Biochemist: The target is the peptide ABC transporter substrate-binding protein from Cyanophyceae, possibly just one domain of it, and the binder is a nanobody. Residues are numbered sequentially along each chain.
Target sequence: MTTSFLANAFQTPTPSVSSSTPAEITSSREPVRVVIFGSKTGVNSTILTLYKLGFAQVNEWSPLLPSSNPGEFMSILVRYILRT
Starting nanobody sequence: EVQLQASGGGFVQPGGSLRLSCAASGYTYSLRNVGWFRQAPGKEREFVSAIIDYGGVTTYYADSVKGRFTISRDNSKNTVYLQMNSLRAEDTATYYCAPAQPGGDVYDAEGYDYWGQGTQVTVSS

Predicted complex (target, then binder):
């Protein structure tokens, strides 16, 4: 079972008139990566805080990965947003 | 839930090579985030390698296998491979693959679930 629907970013509502909507709705998506760096505890605590604030589900984040700094970890979230 | 099946083990002489395969069982499952672990009798499961794709593909290796093992993914076959070269007696173990879980340390077995059957690799003269 995947949770891909939980990974989608909340989109900004479009204007109410539909005259420009068909072309704008078909715009391609682009990825945005959000990265948290810190200790294991710090990264996981931040993910939980972001969950409580409604930013993302916990399972949208990558495993804890080593960063380029020794002893530092990171976790990555990918969002796909519409191109303007 | 999906279990990943490891295959391709066997008997090999020191210095030899084997390629292990990891595939999902039971239905189509996209193998994006997979780790390989191994377990010798009487020992804990130990991290070998992982391939992680979150907006880009990265690979991770235990120090004991760097330069000898290569993890890769063939998207057309939905299969992750572990190419093992320059095998040593110390590489003898049952090898498992499993999907990496959010929030877990990529190097720790506790960050993985849905363990399938392993494949035995024996390196002996």
């Amino acid at each position: 079972m995947t949770t891909s629907f939980l990974a989608n970013a909340f989109q900004t509502p479009t204007p109410s008139v539909s005259s420009s909507t068909p072309a704008e709705i078909t715009s391609s998506r682009e990825p945005v990566r959000v990265v948290i760096f810190g200790s294991k505890t710090g990264v996981n605590s931040t993910i939980l805080t972001l969950y409580k604030l409604g930013f993302a589900q916990v399972n949208e984040w990558s495993p804890l990965l080593p960063s380029s700094n020794p002893g530092e970890f990171m976790s990555i979230l990918v969002r796909y947003i519409l191109r303007t | 839930e999906v279990q990943l099946q490891a295959s391709g083990g066997g008997f090999v002489q020191p210095g030899g090579s084997l390629r292990l395969s990891c595939a999902a069982s039971g239905y189509t499952y996209s193998l994006r985030n997979v780790g390989w672990f191994r377990q010798a009798p009487g020992k804990e499961r130990e991290f070998v390698s992982a391939i992680i794709d979150y907006g880009g593909v990265t690979t991770y290796y235990a120090d004991s296998v760097k330069g000898r093992f290569t993890i890769s993914r063939d998207n057309s076959k939905n299969t992750v491979y572990l190419q093992m070269n320059s095998l040593r007696a110390e590489d003898t173990a049952t090898y498992y693959c499993a999907p990496a879980q959010p929030g877990g340390d990529v190097y720790d077995a506790e960050g993985y679930d849905y363990w399938g059957q392993g494949t035995q690799v024996t390196v002996s003269s």
Every structure and every effect discussed here is computed by models, and no experiment has tested any of them. The first trial is Gly55→Arg, in CDR2 of the binder. What does a long, positively charged side chain do there?

Structural biologist: It is predicted to destabilize the complex, so the starting design stays the best so far. Gly55 makes only slight contact with the target's Arg33 and Val78. With arginine, the model no longer places the binder reliably, so no new contacts can be read. A likely factor is charge: the new side chain would sit near Arg33, which is also positive.

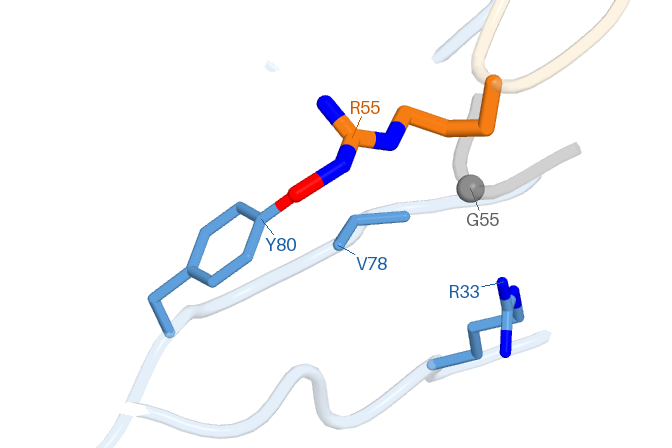
Close-up of Gly55→Arg, with the old residue in gray, the new one in orange and the target's Arg33, Val78 and Tyr80 in blue. The close-ups each come from a single predicted structure, whose polar contacts are dashed; the text follows the consensus of the predictions, so the two can differ.

Biochemist: The next replacement is in CDR3, again to arginine: Pro102→Arg. How does it compare with the starting design?

Structural biologist: Predicted affinity is essentially unchanged, and Pro102 is kept. The proline rests against the target's Asn59. The arginine reaches further, touching Val58, Asn59 and Trp61 and forming a hydrogen bond to Asn44, while the binder shifts in its pose. More contacts bring no predicted gain here, and the contacts alone don't say why.

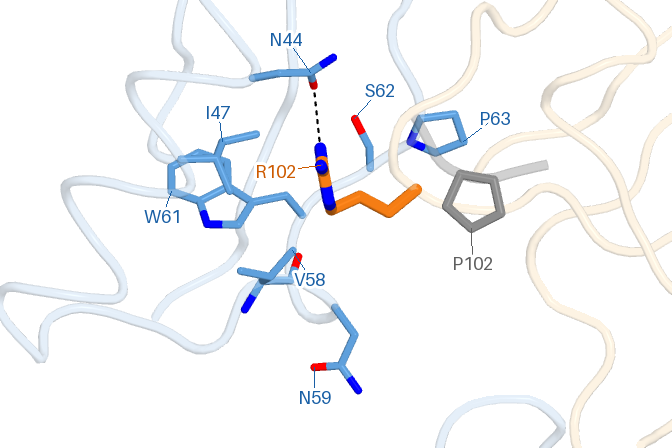
Close-up of Pro102→Arg, with target residues including Asn44, Val58, Asn59 and Trp61.

Biochemist: Two positions along CDR3, Gly104→Phe swaps the smallest residue for a large aromatic one. What happens?

Structural biologist: Predicted affinity increases by a large margin, so Phe104 is carried into the best design so far. Yet the listed contact is the same before and after: a hydrogen bond between the binder's backbone at 104 and the backbone of the target's Leu64. The pose shifts, but the ring itself has no listed partner, so the contacts do not explain the size of the gain.

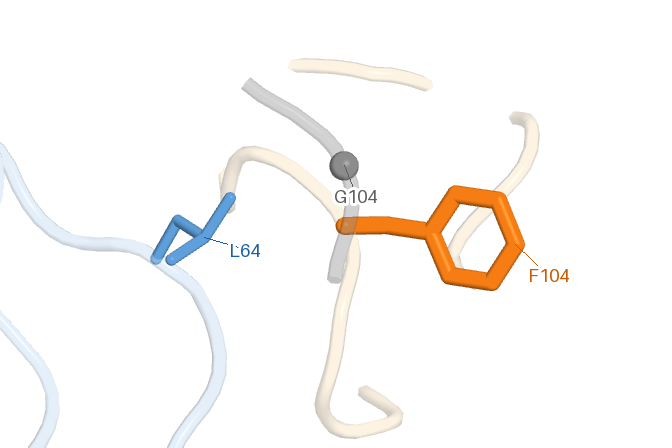
Close-up of Gly104→Phe beside the target's Leu64.

Biochemist: With Phe104 in place, the next trial returns to CDR2 with Tyr54→Thr. That trades a large aromatic side chain for a small polar one.

Structural biologist: The replacement is predicted to stabilize the complex, and Thr54 joins Phe104 in the best design so far. Tyr54 lies against the target's Trp61, Ser62, Pro63 and Ile76, and its side chain hydrogen-bonds to the backbone of Trp61. Thr54 keeps only Ile76, but its backbone now bonds to Arg33.

The pose also shifts. The binder's Asn33 gains Pro63, and its Pro102 exchanges Asn59 for Val58 and Trp61, while Asp105 loses its close packing against Lys40. The smaller side chain may permit this different fit.

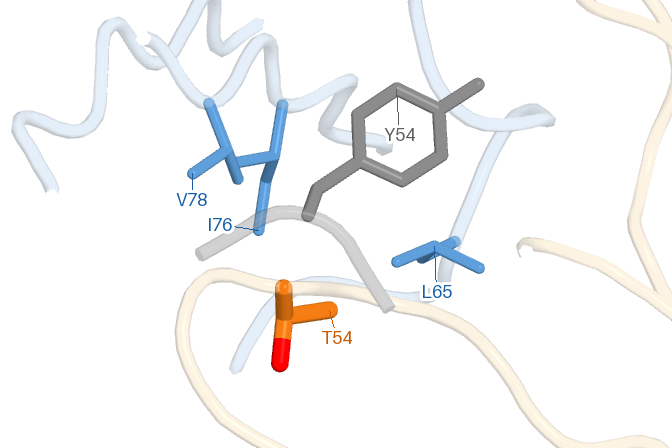
Close-up of Tyr54→Thr, with the old binder laid onto the new pose and the target's Leu65, Ile76 and Val78 shown.

Biochemist: Ile52→Leu, also in CDR2, looks conservative: same size, same greasy character, different branching. Does the model treat the two as equivalent?

Structural biologist: No, it predicts a large loss of affinity, and Ile52 stays. Both side chains touch the target's Pro63 and Leu65. The losses are elsewhere: as the pose shifts, the binder's Tyr60 and Tyr107 both come away from Pro66. Since size and polarity barely change, the branching of the side chain may be what matters.

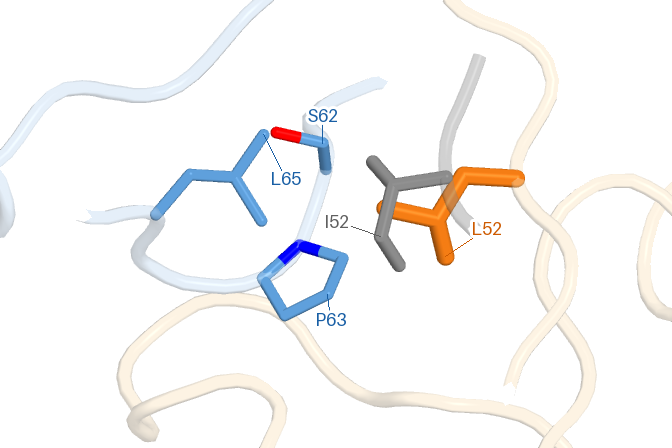
Close-up of Ile52→Leu, with the target's Ser62, Pro63 and Leu65.

Biochemist: Asp108→Thr removes a negative charge from CDR3. Is that charge needed?

Structural biologist: Apparently not: predicted affinity stays about the same, and Asp108 is retained. The aspartate only grazes the target's Lys40, and the threonine has no lasting contact with the target. There was probably too little interaction for its loss to register.

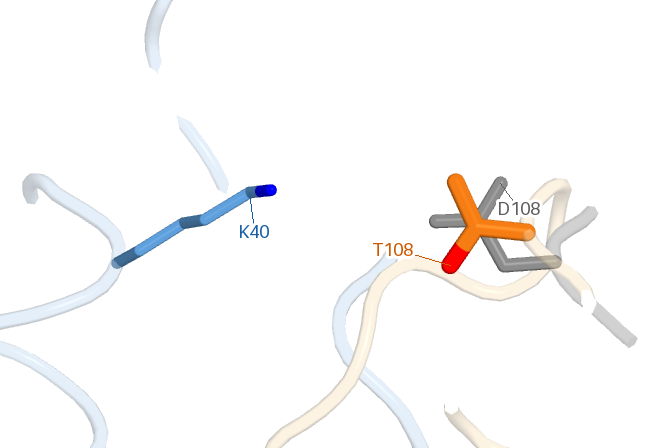
Close-up of Asp108→Thr near the target's Lys40.

Biochemist: Further along CDR3, Tyr114→Arg replaces an aromatic side chain with a positive charge. What is the effect?

Structural biologist: There is no appreciable change in the predicted stability of the complex, and the tyrosine remains. Neither residue holds a steady contact with the target, which fits a position outside the working interface.

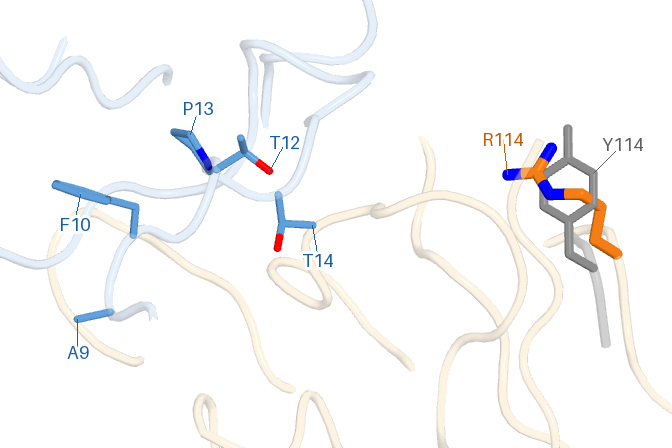
Close-up of Tyr114→Arg, with the nearest target residues, Ala9, Phe10, Thr12, Pro13 and Thr14.

Biochemist: Back to position 54, now threonine. Thr54→Ile keeps a branched side chain but swaps the hydroxyl for more hydrocarbon.

Structural biologist: That is predicted to destabilize the complex, so Thr54 stays. Isoleucine still touches the target's Ile76 and adds Ser62, but the backbone hydrogen bond to Arg33 disappears. The pose shifts, and the binder's Asn33 and Val106 both lose Pro63. The extra nonpolar bulk probably disturbs a fit that threonine allows.

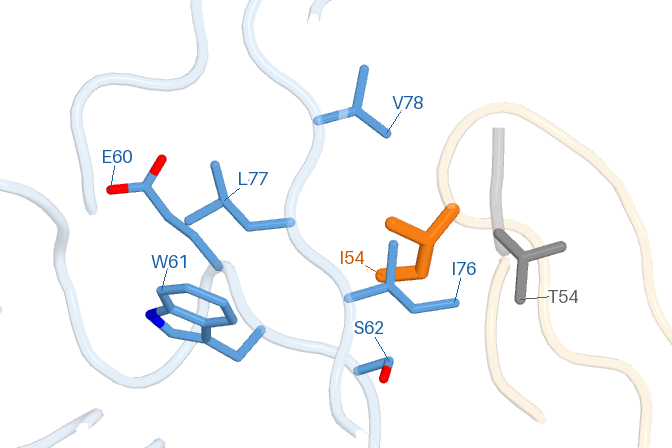
Close-up of Thr54→Ile, with the old binder laid onto the new pose and target residues including Trp61, Ser62 and Ile76.

Biochemist: Tyr114→Asp revisits the far part of CDR3 with the opposite charge to arginine. Does the sign matter?

Structural biologist: Not noticeably; predicted affinity holds steady, and Tyr114 is kept. The pose moves somewhat, but aspartate, like tyrosine and arginine, makes no steady contact with the target. With nothing nearby to attract or repel it, the charge probably has little influence.

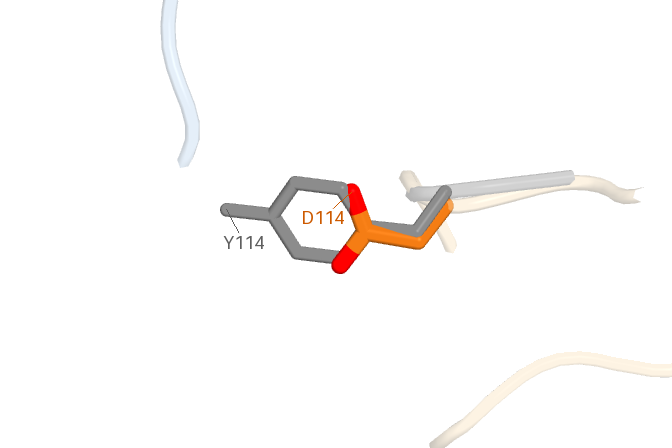
Close-up of Tyr114→Asp, with the old binder laid onto the new pose and no target residue near enough to show.

Biochemist: What about its neighbour? Asp113→Ala strips a charged side chain down to a methyl group.

Structural biologist: The prediction is again neutral, and Asp113 stays in the best design so far. Neither the aspartate nor the alanine has a steady target contact, although the pose shifts a little. The side chain here seems to contribute little to recognition.

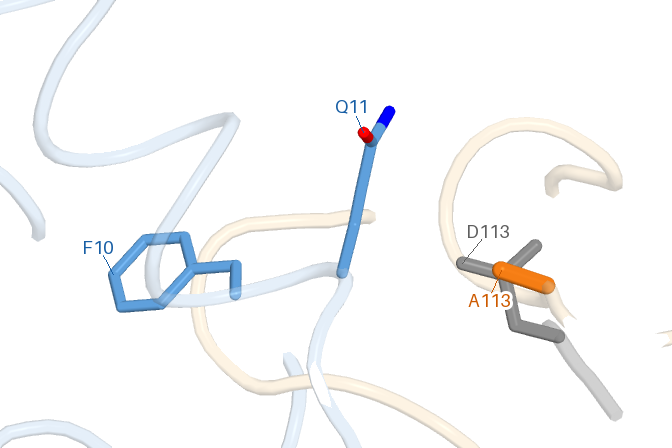
Close-up of Asp113→Ala, with the target's Phe10 and Gln11.

Biochemist: Pro102→Leu puts a flexible nonpolar side chain where the rigid proline sits in CDR3. How does the complex respond?

Structural biologist: It is predicted to be strongly destabilized, and Pro102 is retained. In the best design so far, the proline touches the target's Val58 and Trp61. Leucine keeps Val58 but loses Trp61, and with the shifted pose the binder's Val106 also leaves Pro63. Losing the aromatic surface of Trp61 may be part of the cost; the earlier arginine variant, tested in the starting design, did touch it.

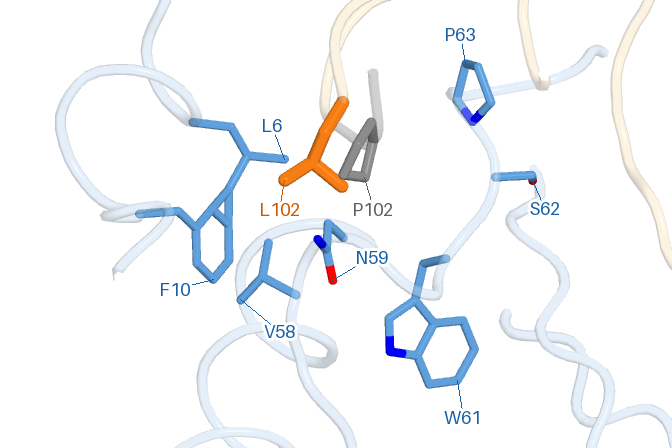
Close-up of Pro102→Leu, with target residues including Val58, Asn59, Trp61 and Pro63.

Biochemist: Ile52→Glu is a more drastic test of position 52, placing a negative charge in CDR2.

Structural biologist: Predicted affinity decreases greatly, and Ile52 remains. The isoleucine sits against the target's Pro63 and Leu65. The glutamate variant cannot be placed with confidence, so its contacts are unknown. A charged side chain is probably a poor match for those two nonpolar residues.

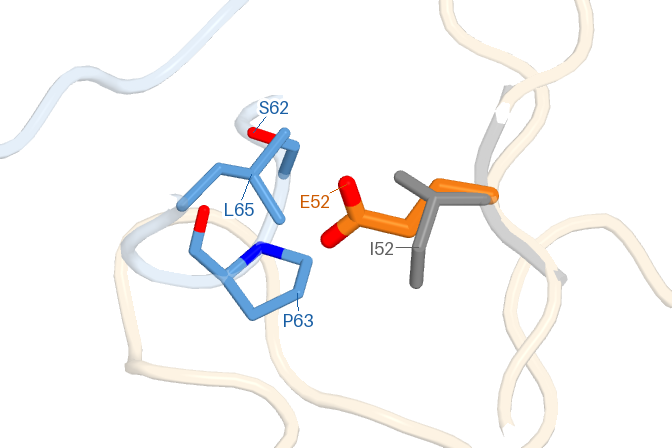
Close-up of Ile52→Glu, with the variant laid onto the earlier design's pose and the target's Ser62, Pro63 and Leu65 shown.

Biochemist: Arginine was tried at position 55 in the starting design. Gly55→Asp now brings the opposite charge. Does it fare differently?

Structural biologist: It comes out level with the best design so far, so there is no predicted gain and Gly55 stays. The glycine only brushes the target's Pro31, Arg33 and Val78, whereas aspartate packs against Arg33 and forms a salt bridge with it. The pose shifts, however, and the binder's Asn33 loses Pro63. That loss may offset the new charge pairing.

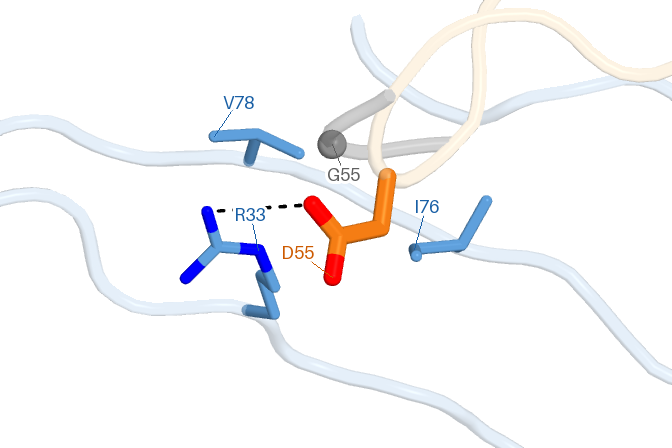
Close-up of Gly55→Asp, with the target's Arg33, Ile76 and Val78.

Biochemist: Gly103→Asp puts the same acidic side chain into CDR3, just before Phe104.

Structural biologist: This one is predicted to destabilize the complex severely, and Gly103 is kept. The glycine's backbone hydrogen-bonds to the target's Asn44. With aspartate the model gives no dependable placement, so the fate of that bond is unclear. A negative charge may be unwelcome here, because nonpolar residues such as Leu64 lie close by.

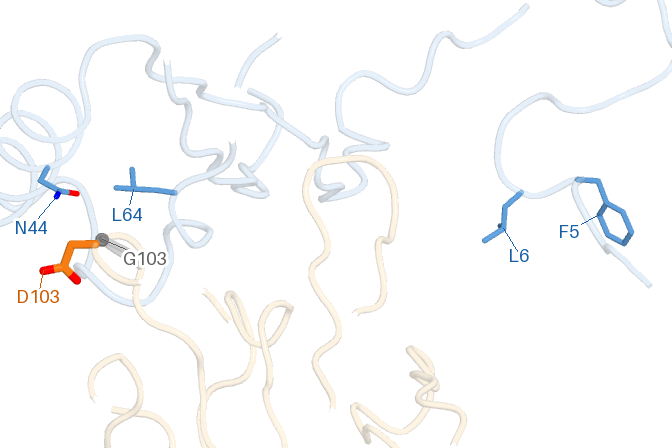
Close-up of Gly103→Asp, with the target's Phe5, Leu6, Asn44 and Leu64.

Biochemist: Pro102→His tries a polar aromatic ring at position 102. Can it stand in for proline?

Structural biologist: By prediction it can, with affinity about unchanged, though without an advantage that would displace Pro102. Histidine keeps the target's Val58 and Trp61 and adds Asn59 as the pose shifts. Retaining Trp61, which leucine loses, may help explain why this replacement is tolerated.

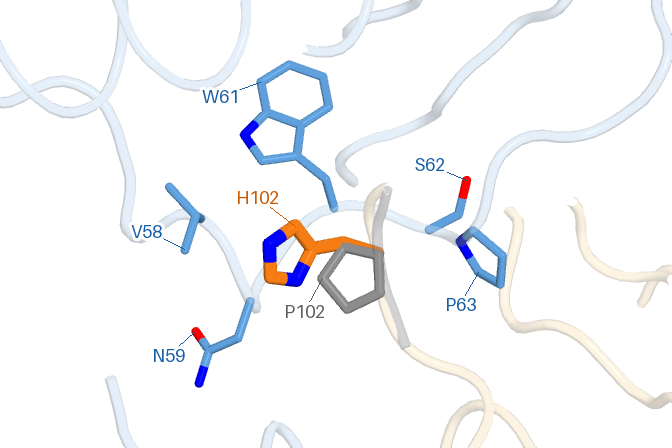
Close-up of Pro102→His, with the old binder laid onto the new pose and target residues including Val58, Asn59 and Trp61.

Biochemist: Thr54→Phe restores an aromatic ring at position 54, without tyrosine's hydroxyl. What does the model say?

Structural biologist: Predicted affinity decreases, and Thr54 stays. Phenylalanine covers the target's Trp61, Ser62 and Ile76, but the backbone bond to Arg33 is lost. Elsewhere in the shifted pose, Asp105 gains packing against Lys40, while Asn33 and Val106 lose Pro63 and Pro102 loses Val58. As with isoleucine, added bulk probably costs more in overall fit than it earns locally.

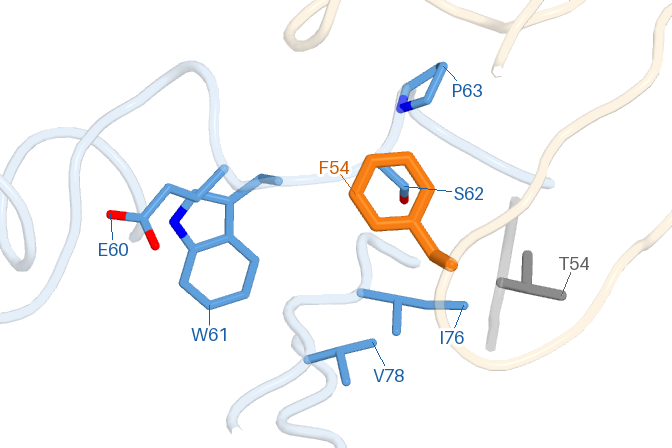
Close-up of Thr54→Phe, with the old binder laid onto the new pose and target residues including Trp61, Ser62 and Ile76.

Biochemist: Asp113→Gln keeps a polar side chain but removes the charge. Any effect?

Structural biologist: None that stands out: the predicted stability is much the same, and Asp113 remains. Glutamine, like aspartate and alanine, finds no steady partner on the target despite a shift in pose.

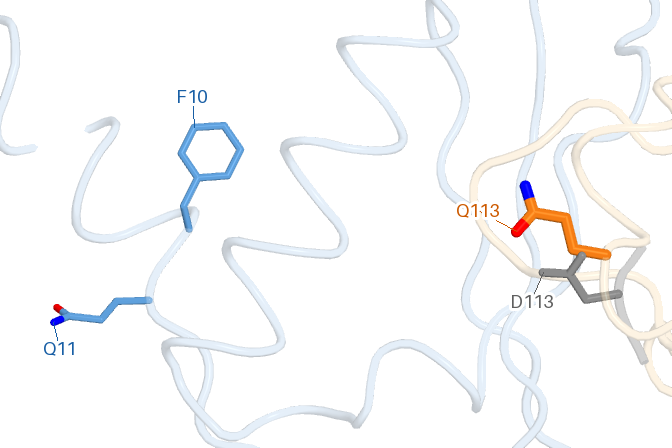
Close-up of Asp113→Gln, with the target's Phe10 and Gln11.

Biochemist: Gly55→Trp offers the largest side chain yet at position 55. Does the extra surface pay off?

Structural biologist: No, the complex is predicted to be destabilized, and Gly55 is retained. Tryptophan does pack against the target's Pro31, Arg33 and Val78. The shifted pose also brings Thr54 to Ser62, Pro102 to Asn59 and Asp105 to Lys40, but Asn33 and Val106 lose Pro63. The bulk of the ring may force this trade, though the contact list alone doesn't settle why the balance is unfavorable.

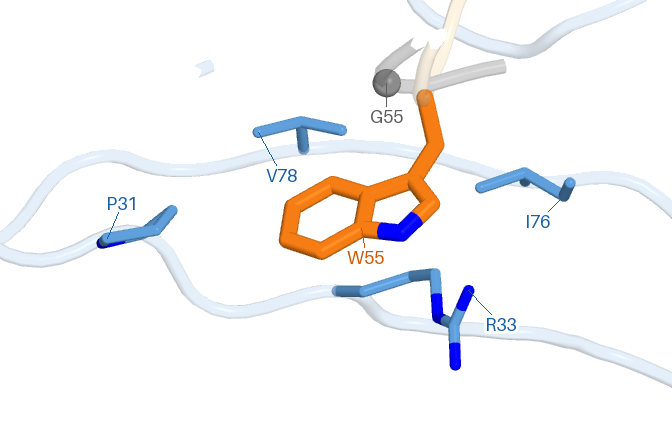
Close-up of Gly55→Trp, with the old binder laid onto the new pose and the target's Pro31, Arg33, Ile76 and Val78 shown.

Biochemist: Gly103→Leu returns to the position where aspartate was tried, this time with a nonpolar side chain.

Structural biologist: Predicted affinity increases, and Leu103 enters the best design so far alongside Phe104 and Thr54. The backbone hydrogen bond to the target's Asn44 survives, and the new side chain packs against Asn44, Ile47 and Val58 as the pose shifts. Nonpolar contact with Ile47 and Val58 is a plausible source of the gain.

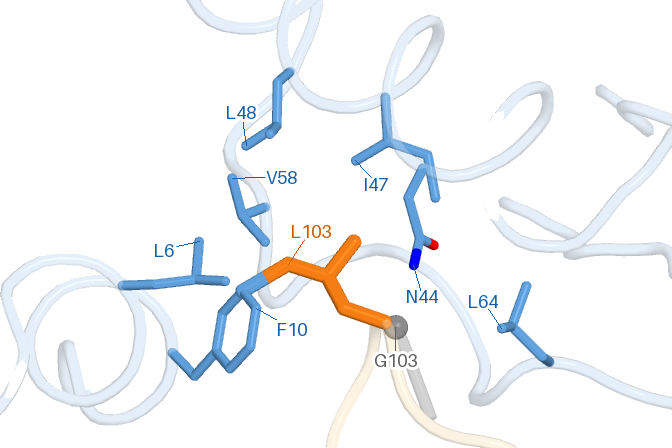
Close-up of Gly103→Leu, with target residues including Asn44, Ile47, Val58 and Leu64.

Biochemist: Which design is the overall best, and how does it compare with the start?

Structural biologist: It is the one carrying Tyr54→Thr, Gly103→Leu and Gly104→Phe. Its predicted affinity is far higher than the starting design's, and the model places its interface with confidence.
Final nanobody sequence: EVQLQASGGGFVQPGGSLRLSCAASGYTYSLRNVGWFRQAPGKEREFVSAIIDTGGVTTYYADSVKGRFTISRDNSKNTVYLQMNSLRAEDTATYYCAPAQPLFDVYDAEGYDYWGQGTQVTVSS

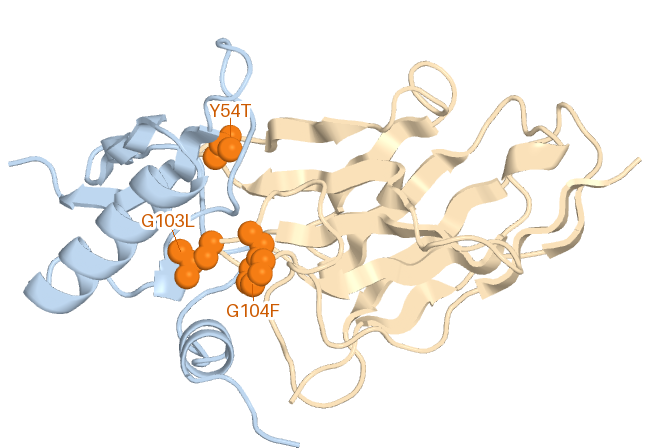
The whole final complex, with the target in pale blue, the binder in pale orange and the side chains that differ from the start as orange spheres.

Biochemist: What, then, does this target want from a binder?

Structural biologist: The predictions favor a nonpolar CDR2 anchor, a compact residue beside it and a CDR3 that combines backbone bonding with nonpolar contact. At position 52, isoleucine suits the target's Pro63 and Leu65; even leucine is costly, and glutamate is too. At 54, small, polar threonine is preferred over tyrosine, isoleucine and phenylalanine. At 55, glycine or aspartate is acceptable, while arginine and tryptophan are best avoided.

In CDR3, position 102 favors proline or histidine, both of which keep Trp61 in reach, over leucine. Arginine was neutral there too, but only in the starting design. Position 103 wants a nonpolar side chain such as leucine against Ile47 and Val58, not aspartate. Phenylalanine at 104 is strongly favored, for reasons the contacts leave open.

Other contacts in the final model are worth preserving, although no replacement tests them directly: Asp105 forms a salt bridge with Lys40, Val106 pairs through its backbone with Leu64, and Tyr60 and Tyr107 cover Pro66. Positions 108, 113 and 114 tolerate the changes tried, so they offer freedom but little predicted gain. Above all, avoid judging a replacement by its new contacts alone: several added some and still lost predicted affinity as the rest of the interface shifted.